The target is a STAS domain-containing protein from Bacillaceae.

Target sequence: MRNIASMEELHQENEQLKKKLAEYEGMIKELSAPMIPSIVPNTILVPLTGTFSVERFTHIQDKIVGSVVDVDADTVIIDLTGINYLDIDTIGYRELSANIKNLTEALKLMGVETIFVGFSAKLVQKLVLSNSGFQGFKSYSTFRSGLKSLLKQKGMEIREIEK

Starting binder sequence: SIRLQINALKIVLRQFRRKGGGRVFSESEFREYESFLNSNADDDDDDDDDEDSEDNRAILRRIRRYERAFRRAFRRLRQ

Backbone model:
């Protein structure tokens, strides 16, 4: 009976595909919020790339807070430069703002300051227009300016080595 | 705000359960914290600007107590 054997083969293939999907989902979650130790003391850089979604940011939020438990950090720089936000609607911006607030407060509870970089003027405008009460975050348009400000807070600066 | 602080506590508590488990809090402590935080997240009498109300003051006192306990637990995990 080819139909019975074929159904068993399809079931096995379906189960293999399900396992592959779960594996790829796990790999995507591991890649979605990389953590890079910074040359600045007690500082972690989290570069984010790709397309925004509420589910993705909730996972990113959990991974960042969980990683701070593991690492002796007092500052997290979250770099949004690589986030594609052209397709985000008004509801998505409201949820993004709420998630930023929740992340910042959770890290603050643990004694960790959050700095956001890569906030374009267009992104800030859309967050404000979402009527989310988006205020009170340390944010900078570029990583360079955020890093300079952090260095100044820590009593440090970058100088050329004299010849 | 009360809602922001509750959400922050929930996020941190979830990580304590994942990473520390019984090393951080007993199961009864976890249930106590989760019960309080989930009950107040489901309260649809929110945006009450009367922070001087006795109910709101009692909630805030418990939130501050939980925040201190969570900070202490976090320091233990880092050691």

All structures and changes in binding described here are computed predictions, and none has been checked by experiment.

## Round 1: R14L/R78V

With R14L/R78V, the binder is predicted to bind far worse than the starting design, which remains the baseline. R14, in binder helix 1, forms a salt bridge with target D62, whereas leucine finds no lasting partner. R78, in helix 3, pairs with target D72 and hydrogen-bonds to the backbone of V71 and A73, while valine only grazes V69. Both acidic partners lose an arginine, a plausible cause, but the two effects cannot be separated.

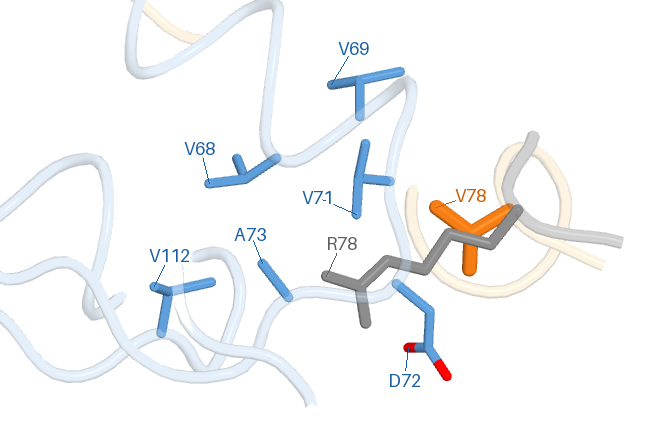
R78V near target V68, V69 and V71–A73, with the old side chain in gray, the new one in orange and target residues in blue. These views use one predicted model apiece and draw its polar contacts as dashes; the text follows the consensus of the predictions, so the two can differ.

## Round 2: F74N/R78V

F74N/R78V comes out far behind in the prediction. The F74 ring in binder helix 3 rests against target V68, V69 and M110, a nonpolar patch ill suited to asparagine. Neither new residue holds a contact and the binder sits differently, suggesting that one or both original side chains help position it.

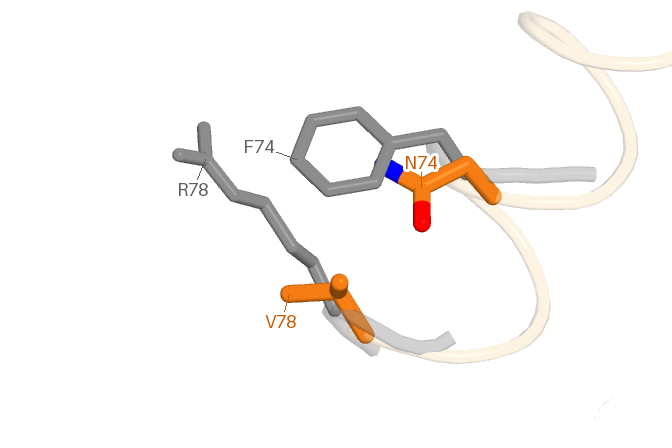
F74N/R78V, with the old binder laid onto the new pose and no target residue near enough to draw.

## Round 3: I11Y

I11Y makes the modelled interaction much weaker. In binder helix 1, I11 fits against target V65, N102 and A106. The variant cannot be placed reliably, so its contacts are unknown, but a phenol ring may be too bulky for this site.

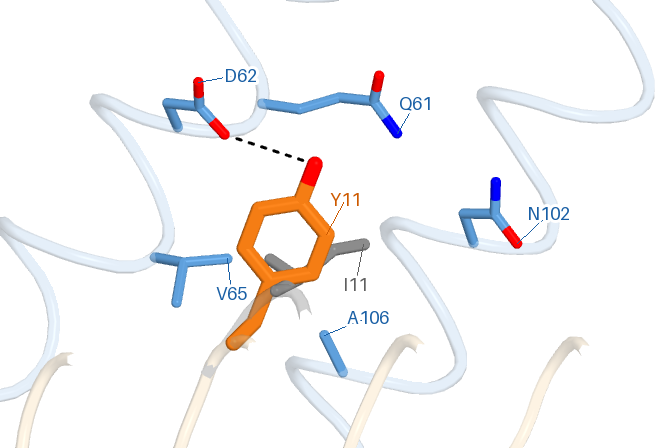
I11Y beside target V65, N102 and A106.

## Round 4: R14A/F70Y

R14A/F70Y is a much poorer predicted binder. Alanine cannot maintain the salt bridge to target D62, and tyrosine adds a hydroxyl to a helix 3 ring that only brushes target L109. The binding arrangement becomes uncertain. R14 is again missing from a weakened design, though again alongside another mutation.

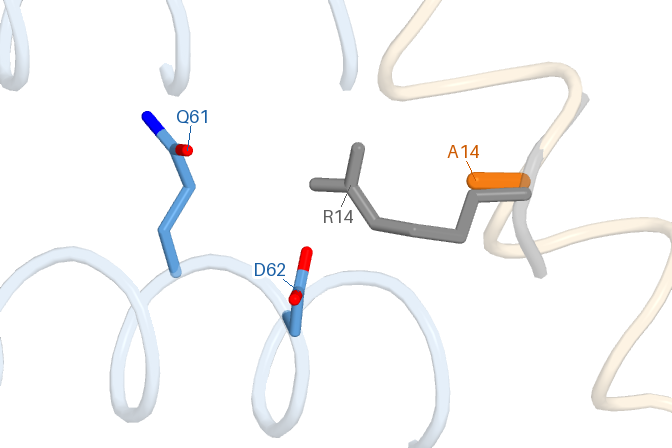
R14A near target Q61 and D62, with the variant laid onto the earlier design's pose.

## Round 5: L4Q/I11N

The L4Q/I11N variant is predicted to bind far worse. L4, early in binder helix 1, lies against target K101, N102 and E105, and I11 covers the neighboring V65 and A106. Replacing both with polar amides probably sacrifices nonpolar packing, although no dependable placement is available to show this.

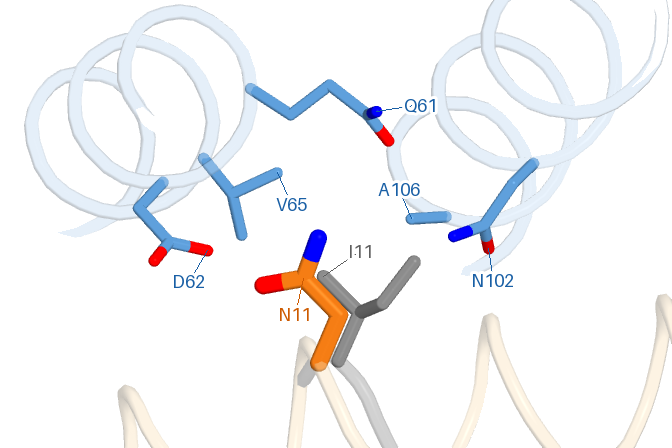
I11N beside target V65, N102 and A106.

## Round 6: L4K/A8W

L4K/A8W falls well behind the baseline in the prediction. Binder A8 sits against target E105 and A106, where tryptophan may not fit, and lysine at position 4 could be repelled by target K101. The variant has no trustworthy placement, so either explanation is tentative.

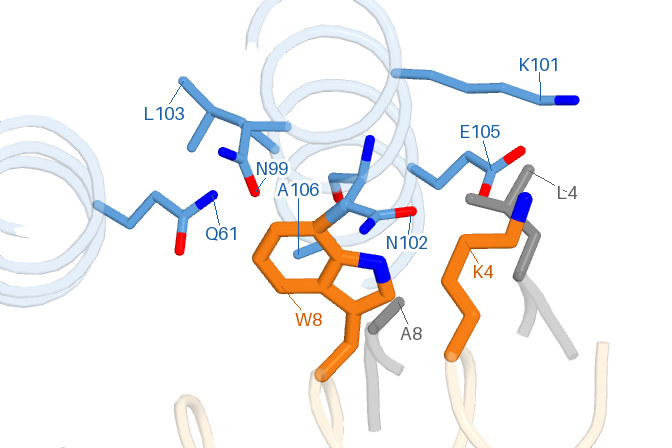
L4K/A8W near target K101, N102, E105 and A106.

## Round 7: I11W

With I11W, the modelled interaction gets much weaker. As with tyrosine, the binder's position on the target becomes uncertain. Tryptophan is largely hydrophobic, so the space between target V65, N102 and A106 appears to select for size and shape as well.

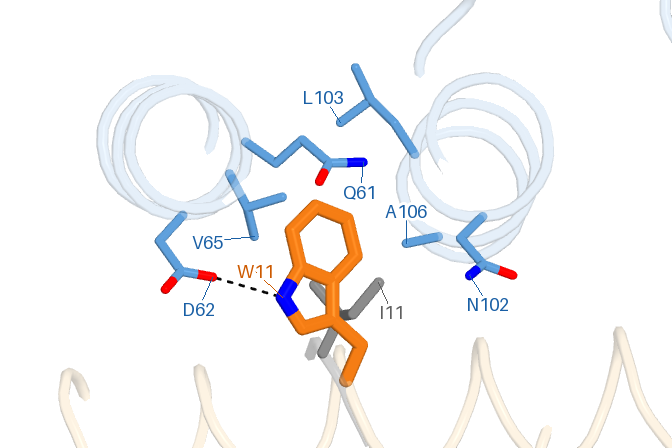
I11W beside target V65, N102 and A106.

## Round 8: L9A

L9A leaves predicted binding about the same, and the baseline is kept. L9, in binder helix 1, makes only glancing contact with target L109, and alanine makes none that persists. The leucine seems to contribute little, although the variant adopts a different pose, which complicates the comparison.

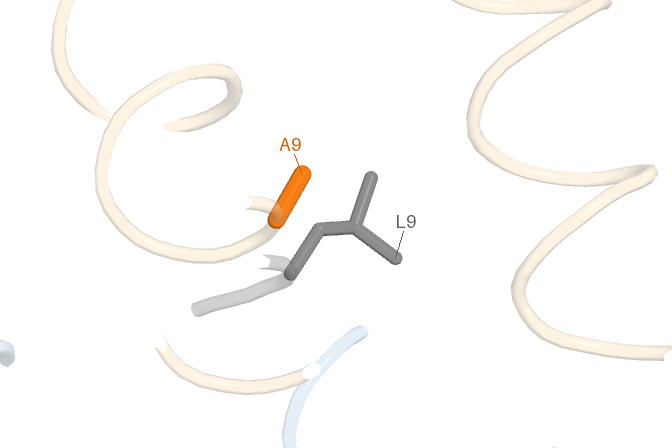
L9A, with the old binder laid onto the new pose and no target residue within drawing range.

## Round 9: F74L

F74L comes out level in the prediction and is not carried forward. Leucine keeps the contacts with target V69 and M110 but loses V68. Binder Q15 gains a hydrogen bond to target D62, and binder R78 trades a backbone hydrogen bond to A73 for one to V68. This nonpolar patch apparently does not require an aromatic ring.

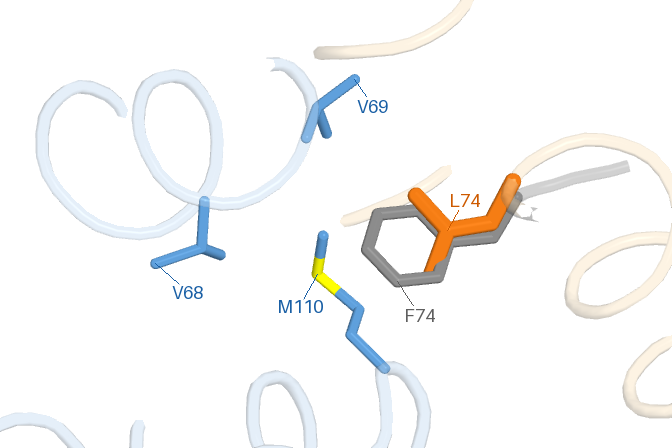
F74L against target V68, V69 and M110.

## Round 10: I11Q

I11Q is predicted to bind worse. Glutamine still touches target V65 but gives up N102 and A106. Binder L9 settles against target L109, while binder E67 approaches the like-charged target E105. A flexible polar side chain probably fills the site less well than compact isoleucine.

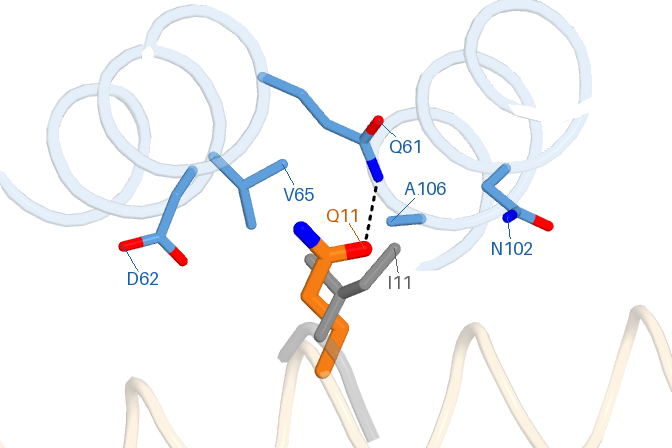
I11Q beside target V65, N102 and A106.

## Round 11: F74M

F74M is a poorer predicted binder. Methionine holds no lasting contact with the target's V68/V69/M110 patch. Binder R71 loses its packing and backbone hydrogen bond to target L109, and binder K19 no longer packs against D70, although L9 gains contact with L109. Since leucine is tolerated, methionine's unbranched, flexible shape may be the difficulty.

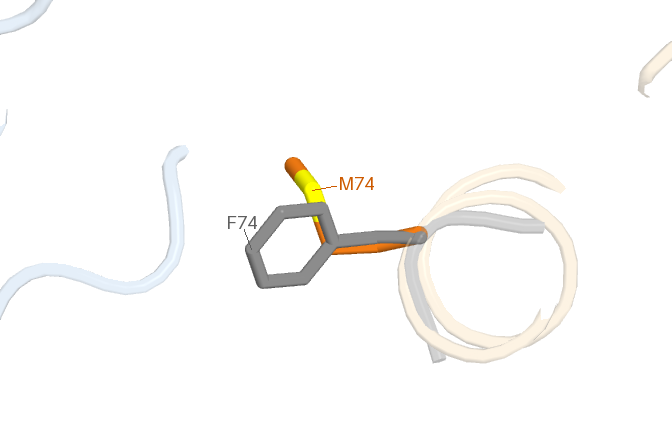
F74M, with the old binder laid onto the new pose and no target residue close enough to show.

## Round 12: L4Q

L4Q alone weakens the modelled interaction. Glutamine retains target K101 but loses N102 and E105, perhaps because its amide covers their carbon atoms less well than leucine does. The decline is smaller than in round 5, implying that I11N adds a penalty in that combination.

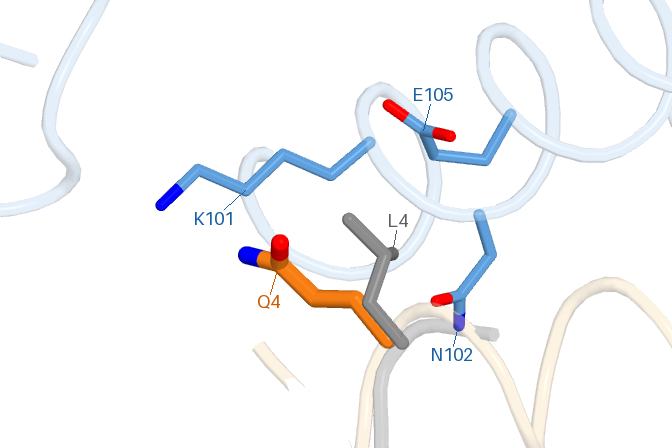
L4Q near target K101, N102 and E105.

## Round 13: L4T

L4T comes out ahead in the prediction and becomes the baseline. Threonine touches target K101 and E105 but not N102. Binder R71 loses its hydrogen bond to the backbone of target L109, and binder F74 loses contact with V68, so the contacts do not explain the gain. A short side chain bearing both a methyl and a hydroxyl may suit this charged surface better than leucine or the longer glutamine.

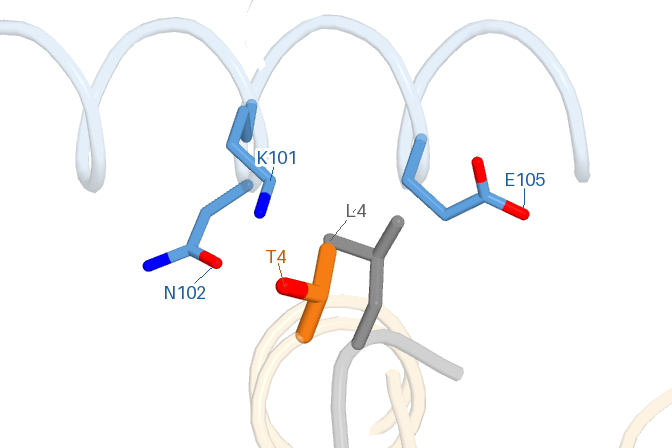
L4T near target K101, N102 and E105.

## Round 14: N7E/I11Y

Added to the L4T baseline, N7E/I11Y is predicted to bind far worse. N7, in binder helix 1, normally touches target N102, and glutamate puts a negative charge there. No reliable placement emerges. I11Y causes a large decline by itself in round 3, so little can be concluded about N7E.

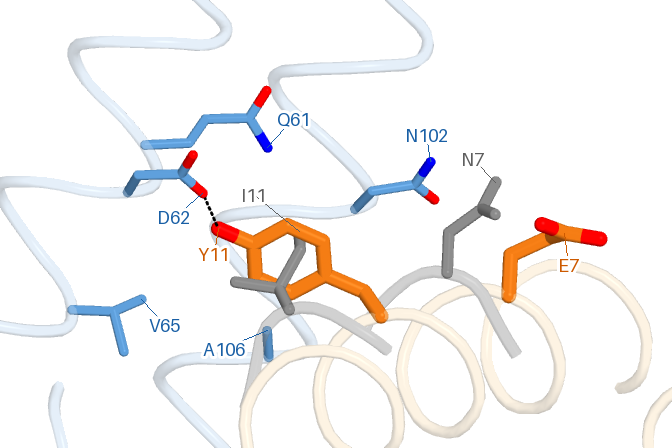
N7E/I11Y near target V65, N102 and A106.

## Round 15: Q15A/F74V

Q15A/F74V is a better predicted binder and becomes the baseline, with L4T retained. Q15, in binder helix 1, hydrogen-bonds to the backbone of target D62 and touches V65 and G66; alanine instead sits against V65 and V69. In helix 3, V74 keeps target M110 but releases V69.

Nearby, binder F16 now reaches target V69 and binder L77 meets D70. Binder K19 exchanges its packing against G66 and D70 for a hydrogen bond to the G66 backbone, and R78 loses its salt bridge with D72. The smaller side chains may let both helices settle around target V69, but neither mutation can be credited alone.

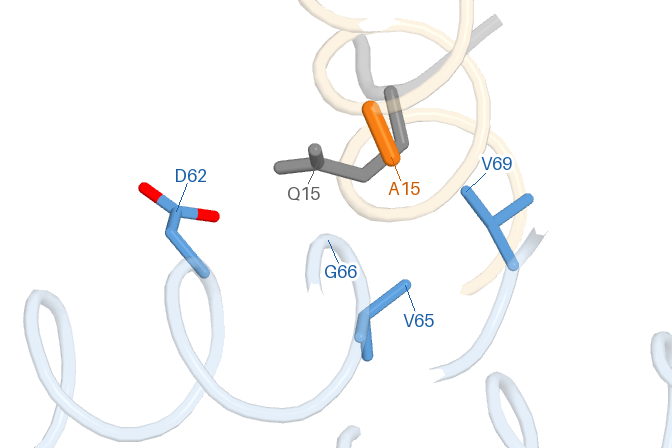
Q15A near target D62, V65, G66 and V69.

## Round 16: A15P

A15P makes the modelled interaction much weaker. Proline retains target V65 but loses V69. The F16–V69 contact and the K19–G66 hydrogen bond between binder and target disappear, and binder I11 shifts from V65 to Q61. New packing of binder L9 against L109 and K19 against G66 does not compensate. Proline lacks the backbone NH that a helix needs and probably distorts helix 1.

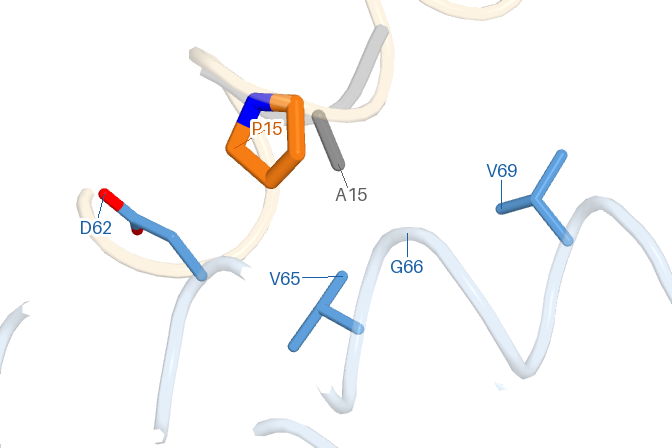
A15P near target V65, G66 and V69.

## Round 17: V12W/R18Y

V12W/R18Y comes out behind in the prediction. V12, in binder helix 1, contacts target A106, L109 and M110. Tryptophan loses L109 but extends to V65 and V69 and hydrogen-bonds to the A106 backbone. Binder R18 only skims target D62, and tyrosine finds no stable partner.

Binder R71 gains a hydrogen bond to the target L109 backbone and contact with M110, and K19 touches G66 again. However, binder A15 loses V65 and V69, and F16 loses V69. The large ring may displace its neighbors, though R18Y could also contribute.

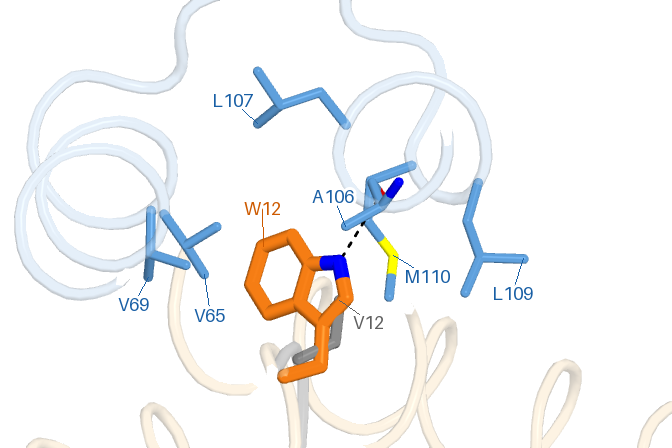
V12W among target V65, V69, A106, L109 and M110.

## Final design and target preferences

The best design overall carries L4T/Q15A/F74V. It is predicted to bind far better than the starting design, with a confidently modelled interface.

Final binder sequence: SIRTQINALKIVLRAFRRKGGGRVFSESEFREYESFLNSNADDDDDDDDDEDSEDNRAILRRIRRYERAFRRAVRRLRQ

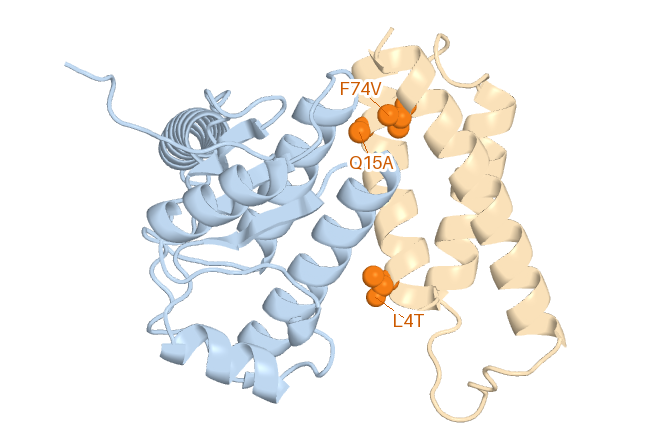
The final complex, with the target in pale blue, the binder in pale orange and the side chains changed from the start as orange spheres.

The predictions favor compact nonpolar side chains over the target surface formed by V65, V69, A106, L109 and M110. Binder A8, I11, V12 and A15 supply these from helix 1, and V74 and L77 from helix 3, with F16 and F70 adding aromatic contacts. Isoleucine is preferred to every alternative tried at position 11. Position 74 tolerates leucine, and valine there is favored together with A15.

Around this core, the predictions favor a short polar threonine at binder position 4, facing target K101 and E105. The best design also keeps long basic side chains: R14 pairs with target D62, K19 pairs with D70, and R78 hydrogen-bonds to the backbone of V68, V69, V71 and M110. Evidence that R14 and R78 matter comes only from double mutations.

The predictions disfavor aromatic or amide side chains at binder position 11, glutamine at 4, methionine at 74 and proline at 15. Tryptophan at 8 or 12 and asparagine at 74 also appear in poorer predicted binders, though only in combination with other mutations.